Side-chain replacements in a minibinder against endoribonuclease L-PSP

The target was a bacterial endoribonuclease L-PSP.

Target sequence: MKEIIATPDAPAAIGPYAQAVKVNDMIFVSGQLPYDPKSRQIITGDIGPQTEQVLLNIRSILEEGGAHLDDVVKVTIFMKNLGDFEAMNRVYELFFPNTETSTNLLPARSTVEVSRLPRDVDIEIEAIAIISRDYITPELF

Starting binder sequence: MRRLSRRSRRRRRRRRRRRRLLDPLYDIAMDILRIIEEDPGDEEARKAMAATKAAIAAVARMQ

Binding was never measured; every structure and outcome here is a computed prediction.

Trial 1 made the replacements R11I, Y26L and R34A in the binder's first helix. Predicted affinity stayed about level with that of the incumbent, the best design so far. Position 11 lost its salt bridge to the target's D134, and position 34 a marginal contact with the target's D46. Leucine at 26 lay against the target's L94 and F95 as tyrosine had, which may have preserved the hydrophobic fit. The starting design remained the incumbent.

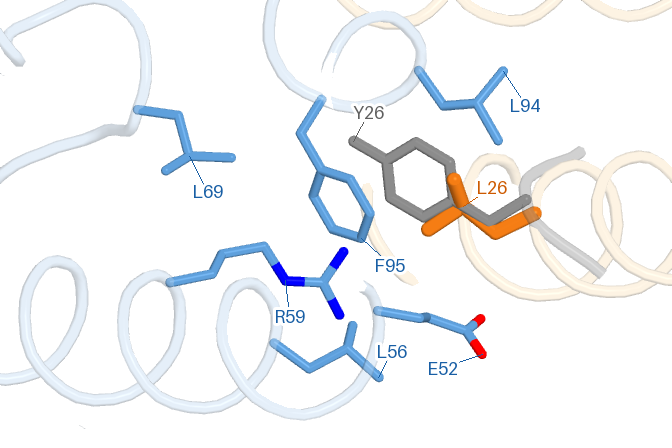
Y26L near the target's L94 and F95, with the old side chain in gray, the new one in orange and target residues in blue. Only one of the repeated predictions is pictured each time, with dashes for its possible hydrogen bonds; the discussion ignores those that don't recur across predictions.

Trial 2 combined R19T, D23I and L33I, and computed affinity was far lower than the incumbent's. The binder's R19 and D23 had formed salt bridges with the target's E63 and R59, respectively, while L33 had leaned on the target's R90. The variant could not be placed reliably, so the responsible replacement was unclear.

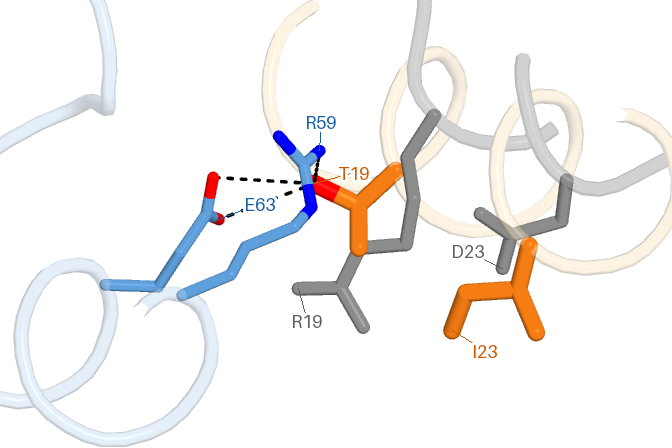
R19T and D23I with the target's R59 and E63.

In trial 3, the thing to know about R19P was that it left the predicted interaction about as strong as before. Proline, which usually disturbs a helix, made no lasting target contact. The binder shifted, losing the salt bridges from its positions 11, 18 and 19 to the target's D134, D70 and E63. These losses did not explain the neutral result, and the incumbent stayed.

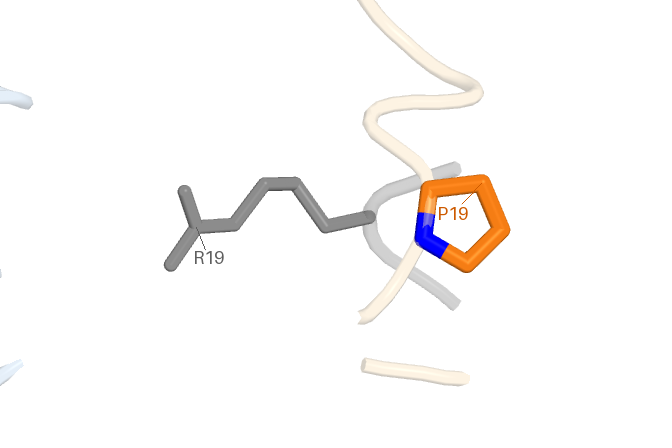
R19P, with the old binder laid onto the new pose and no target residue near enough to draw.

Trial 4, E37R, amounted to a large predicted setback. The binder's E37 had sat near the target's D46, like charge beside like charge, so arginine might have seemed a natural partner. Yet no dependable pose emerged, leaving the cause unresolved.

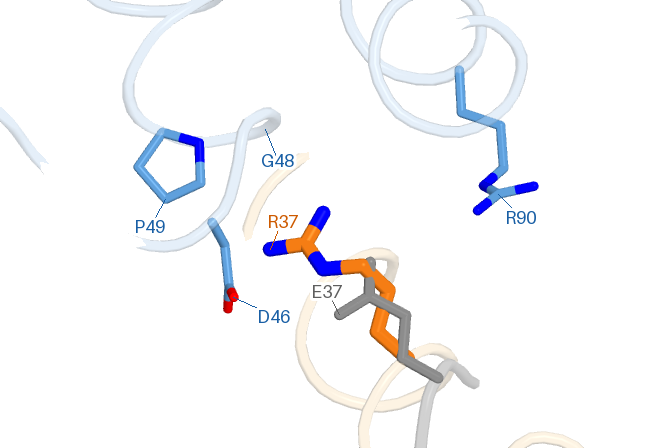
E37R laid onto the earlier design's pose, near the target's D46 and R90.

Trial 5 tested R61L in the second helix, and the modelled variant appeared to be a stronger binder. Arginine had rested against the target's S102, whereas leucine also reached the target's T101 and L105. A compact hydrophobic side chain probably suited those partly nonpolar neighbors, even though the binder's A57 lost touch with the target's T99. R61L was carried forward.

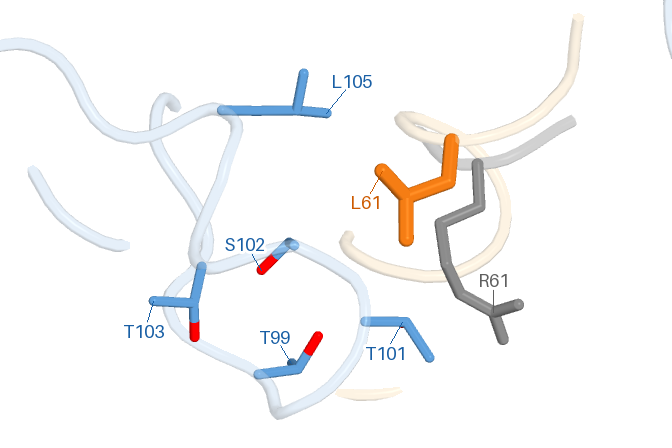
R61L with the target's T101, S102 and L105.

For trial 6, K53W, the verdict was that predicted binding worsened greatly. The binder's K53 had lain along the target's E93 and formed a salt bridge with it. Tryptophan is bulky and uncharged, and either property could have mattered, as the variant had no trustworthy pose to inspect.

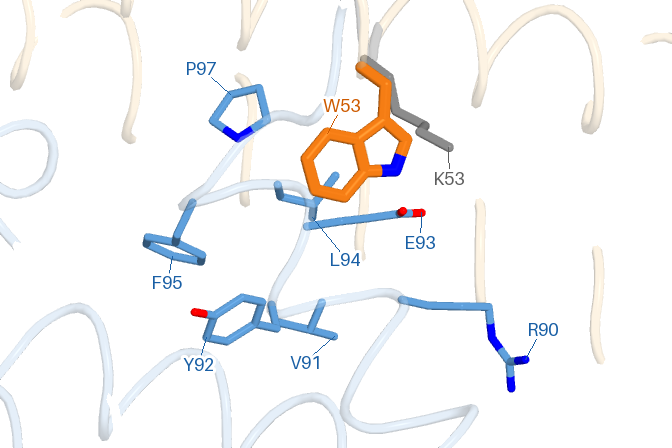
K53W laid onto the earlier design's pose, near the target's E93 and L94.

Trial 7 introduced R15Q, and predicted affinity rose above the incumbent's. Glutamine kept arginine's contact with the target's H68 and added a hydrogen bond to the backbone of the target's A67. The binder's R12 also gained one to the backbone of the target's E63. The shorter, neutral amide may have fitted this loop better. R15Q joined R61L in the incumbent.

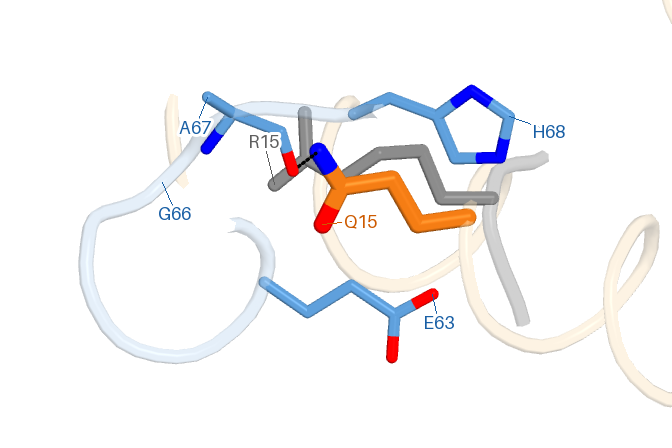
R15Q with the target's A67 and H68.

Trial 8 tried K53I, and computed affinity was much lower. Isoleucine settled against the target's L94 but gave up the salt bridge to the target's E93, and the binder's R12 lost its backbone hydrogen bond. Together with K53W, this suggested that a hydrophobic side chain could not substitute for lysine's charge.

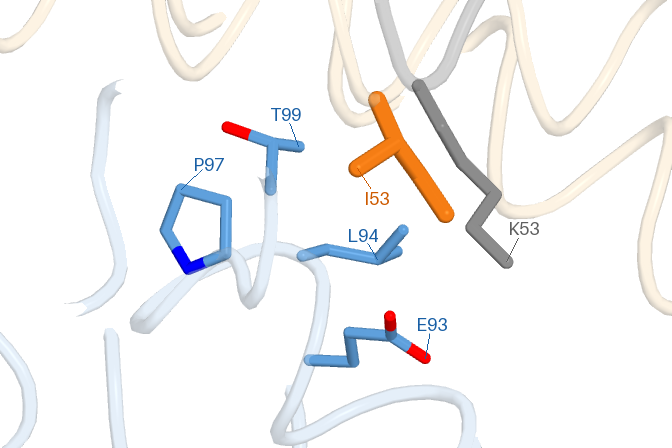
K53I with the target's E93 and L94.

Trial 9 brought together L22Y, K53I and L61R, which sharply weakened the predicted interaction. No reliable pose was found. The binder's L22 had only grazed the target's R59, but the other replacements removed the lysine paired with the target's E93 and the leucine beside its T101. Both had already looked valuable in single replacements.

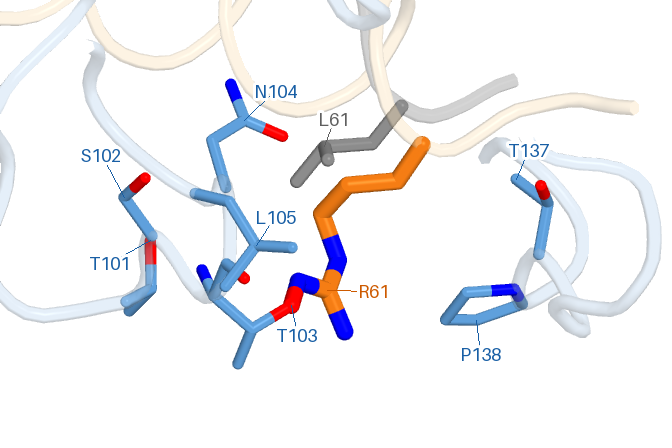
L61R with the target's T101, S102 and L105.

Trial 10, I56V, was in sum a neutral change in predicted binding. Valine, one carbon smaller, still met the target's L94, and the binder's Y26 gained contact with the target's L56. Either branched side chain seemed adequate, and the incumbent kept isoleucine.

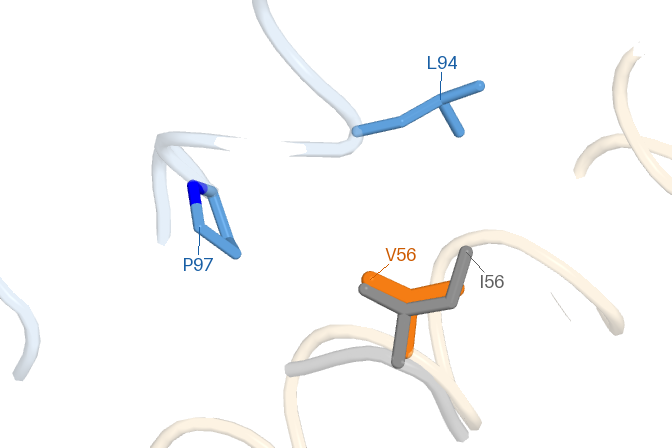
I56V with the target's L94 and P97.

Trial 11 combined R14A, Y26F and K53E, and the modelled variant looked a far weaker binder. Position 14 had no lasting target contact either way, and phenylalanine at 26 still lay against the target's L94 and F95. Glutamate at 53 lost the salt bridge and carried the same charge as the target's E93. That was a plausible cause, though this trial did not isolate it.

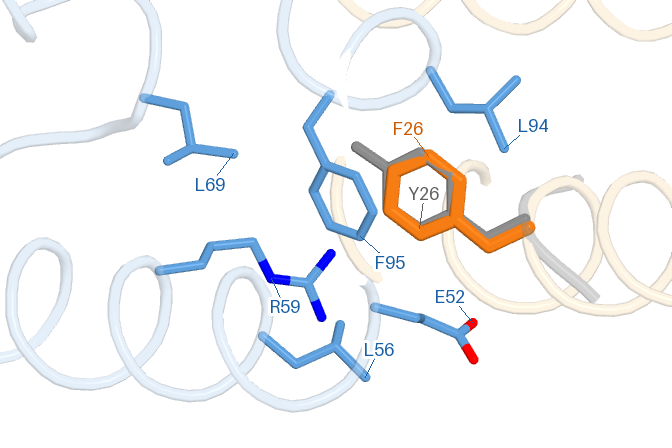
Y26F with the target's L94 and F95.

The verdict on trial 12, with R11E, R14Y and E37Y, was that predicted binding worsened. In the incumbent, the binder's R11 paired with the target's D71 and hydrogen-bonded to its G66 backbone. Glutamate instead touched the target's G66, hydrogen-bonded to its H68 and paired with its R133. Tyrosine at 14 also reached that histidine, while tyrosine at 37 found no steady partner. The binder's R12 lost its hydrogen bond, but the contacts gave no clear explanation for the decline.

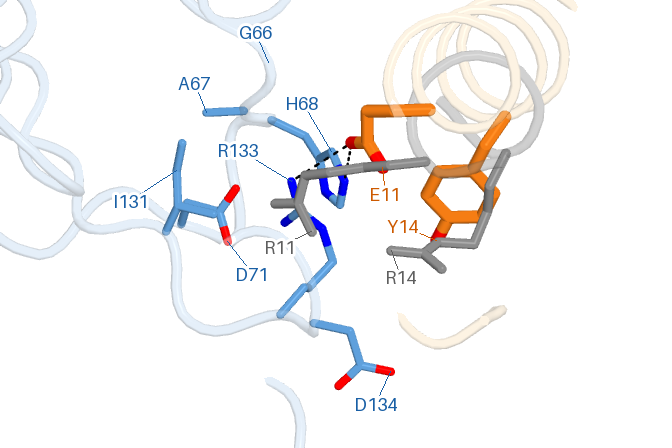
R11E and R14Y with the target's G66, H68, D71 and R133.

Trial 13 made Y26F alone, and predicted affinity fell relative to the incumbent. Both rings lay against the target's L94 and F95, so the contacts did not account for the difference. The missing hydroxyl was not a complete explanation either, since leucine also lacks one and had been tolerated alongside other replacements in trial 1.

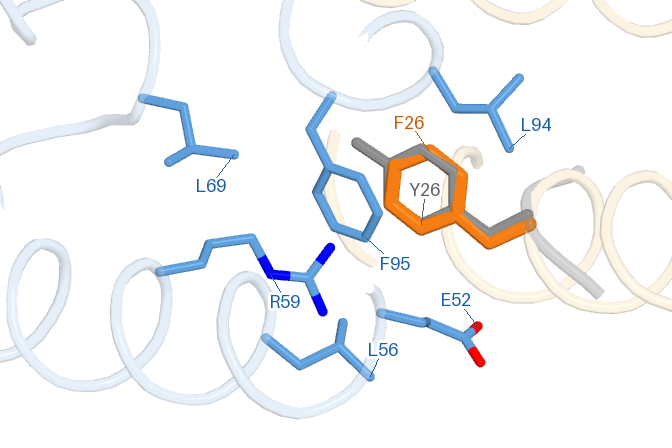
Y26F with the target's L56, L94 and F95.

Trial 14 joined R18N, D23Y and Y26F, and computed affinity was far lower, with no credible pose. The first two replacements removed the charges that had paired with the target's D70 and R59, and the third had been unfavorable alone. As in trial 2, losing the binder's D23 coincided with a large drop, but its own share was unknown.

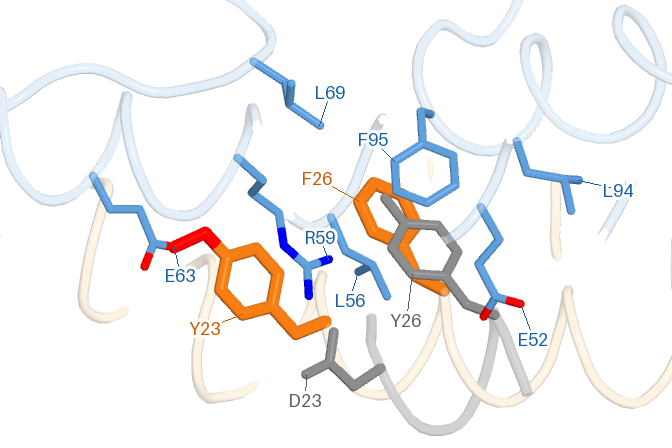
Y26F and D23Y with the target's R59, L94 and F95.

The point to note about trial 15, R11I, was that it left predicted binding essentially unchanged. Isoleucine only brushed the target's G66, giving up arginine's hydrogen bond there and its salt bridge to the target's D71. The binder's Q15 gained a hydrogen bond to the backbone of the target's E63, and its Y26 reached the target's L56, perhaps compensating. The incumbent kept arginine.

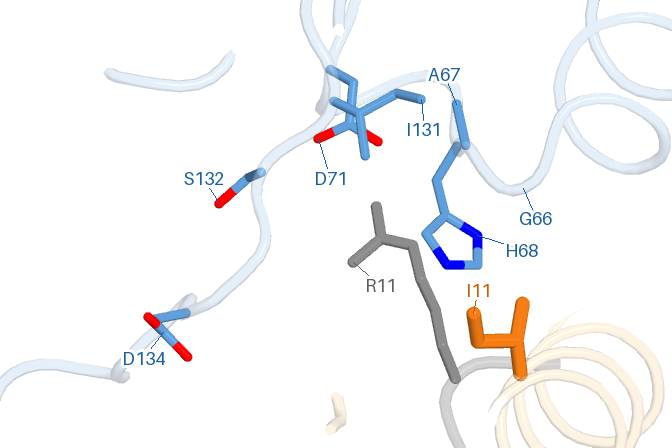
R11I with the target's G66 and D71.

Trial 16, with R7M, R14Y and D27L, added up to a predicted setback. The binder's R7 and D27 had sat near like charges, the target's R133 and E52, and neither replacement found a steady contact. Tyrosine at 14 only skimmed the target's H68 and Y135, and the binder's R12 lost its hydrogen bond. Any relief from repulsion was apparently outweighed, by a cause the contacts did not settle.

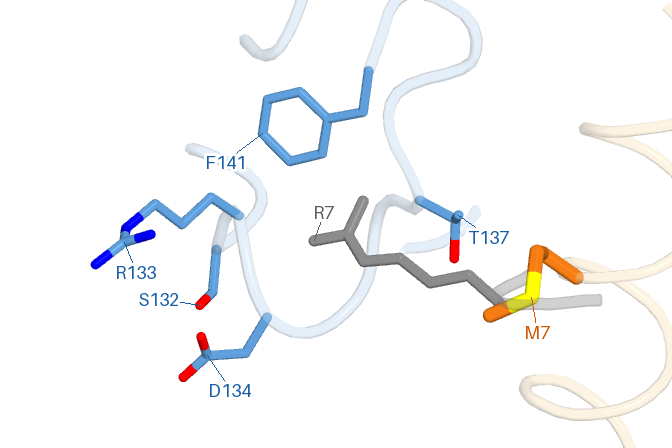
R7M with the target's R133 and D134.

Trial 17 combined A29G, I56V and A60M, and the modelled variant seemed a stronger binder. The pose shifted. Methionine at 60 lay against the target's P97, whereas alanine had only grazed the target's D70, and position 56 moved from the target's L94 to that same proline. Glycine at 29 made little contact with the target's L94, which the binder's M30 now reached. The binder's R11 salt bridge and R12 hydrogen bond were lost. Better hydrophobic packing around the proline may have driven the gain, but no single replacement could be credited. All three were carried forward.

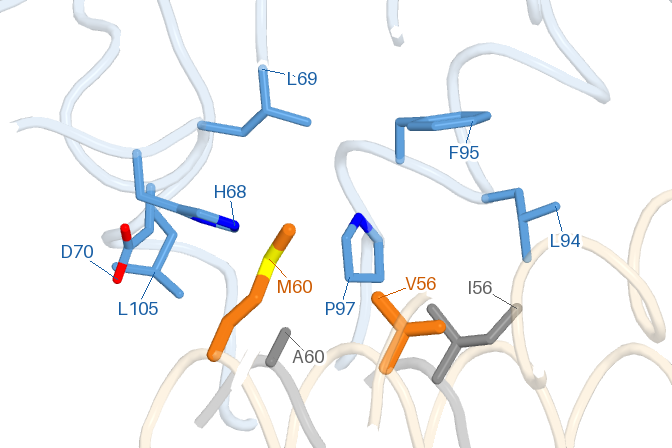
A60M and I56V with the target's L94, F95 and P97.

For trial 18, L22Y, the verdict was that predicted binding held steady. Leucine had brushed the target's R59 and H68, and tyrosine touched its R59 and D70 just as lightly, suggesting a peripheral position. Elsewhere, the binder's R10 and M60 reached the target's E139 and L105, while its K53 lost contact with the target's L94. The incumbent stayed.

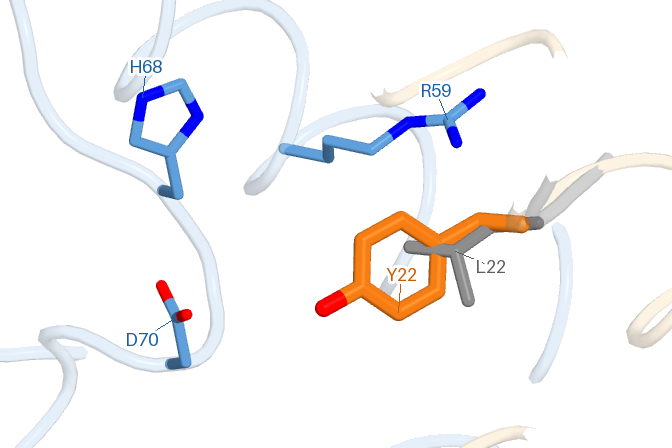
L22Y with the target's R59, H68 and D70.

The best design overall came from trial 17 and carried R15Q, A29G, I56V, A60M and R61L. It was predicted to bind far better than the start, with a confidently modelled interface.

Final binder sequence: MRRLSRRSRRRRRRQRRRRRLLDPLYDIGMDILRIIEEDPGDEEARKAMAATKAAVAAVMLMQ

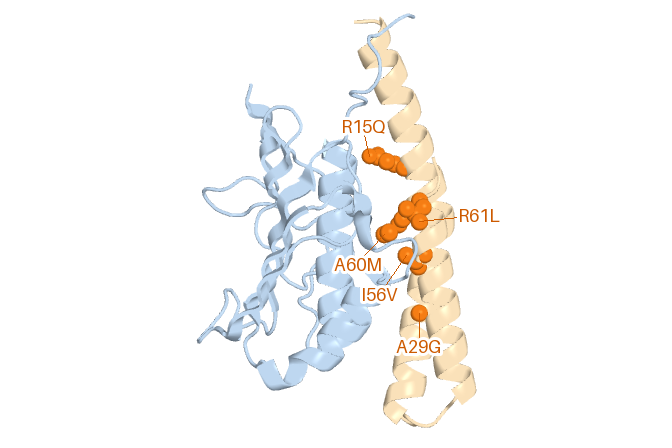
The whole final complex, with the target in pale blue, the binder in pale orange and side chains that differ from the start as orange spheres.

Against this target, the predictions favored a hydrophobic center bordered by charge pairs. Binder positions 26, 30, 33 and 49 covered the target's V91, L94 and F95, with tyrosine preferred to phenylalanine at 26. Nonpolar side chains at binder positions 56, 57 and 60 gathered around the target's P97, and leucine at 61 suited its T101 and L105. Glutamine was favored over arginine at binder position 15, although its contact in the final model was with the target's E63.

Among the charges, the predictions most clearly favored lysine at binder position 53, opposite the target's E93. The binder's D23 and R18, paired with the target's R59 and D70, also looked worth keeping, though neither was tested alone. Binder positions 11, 19 and 22 were more forgiving. The predictions argued against hydrophobic or acidic replacements at 53, against arginine at 37, and against assuming that removing a like-charge pair or adding a contact would improve binding.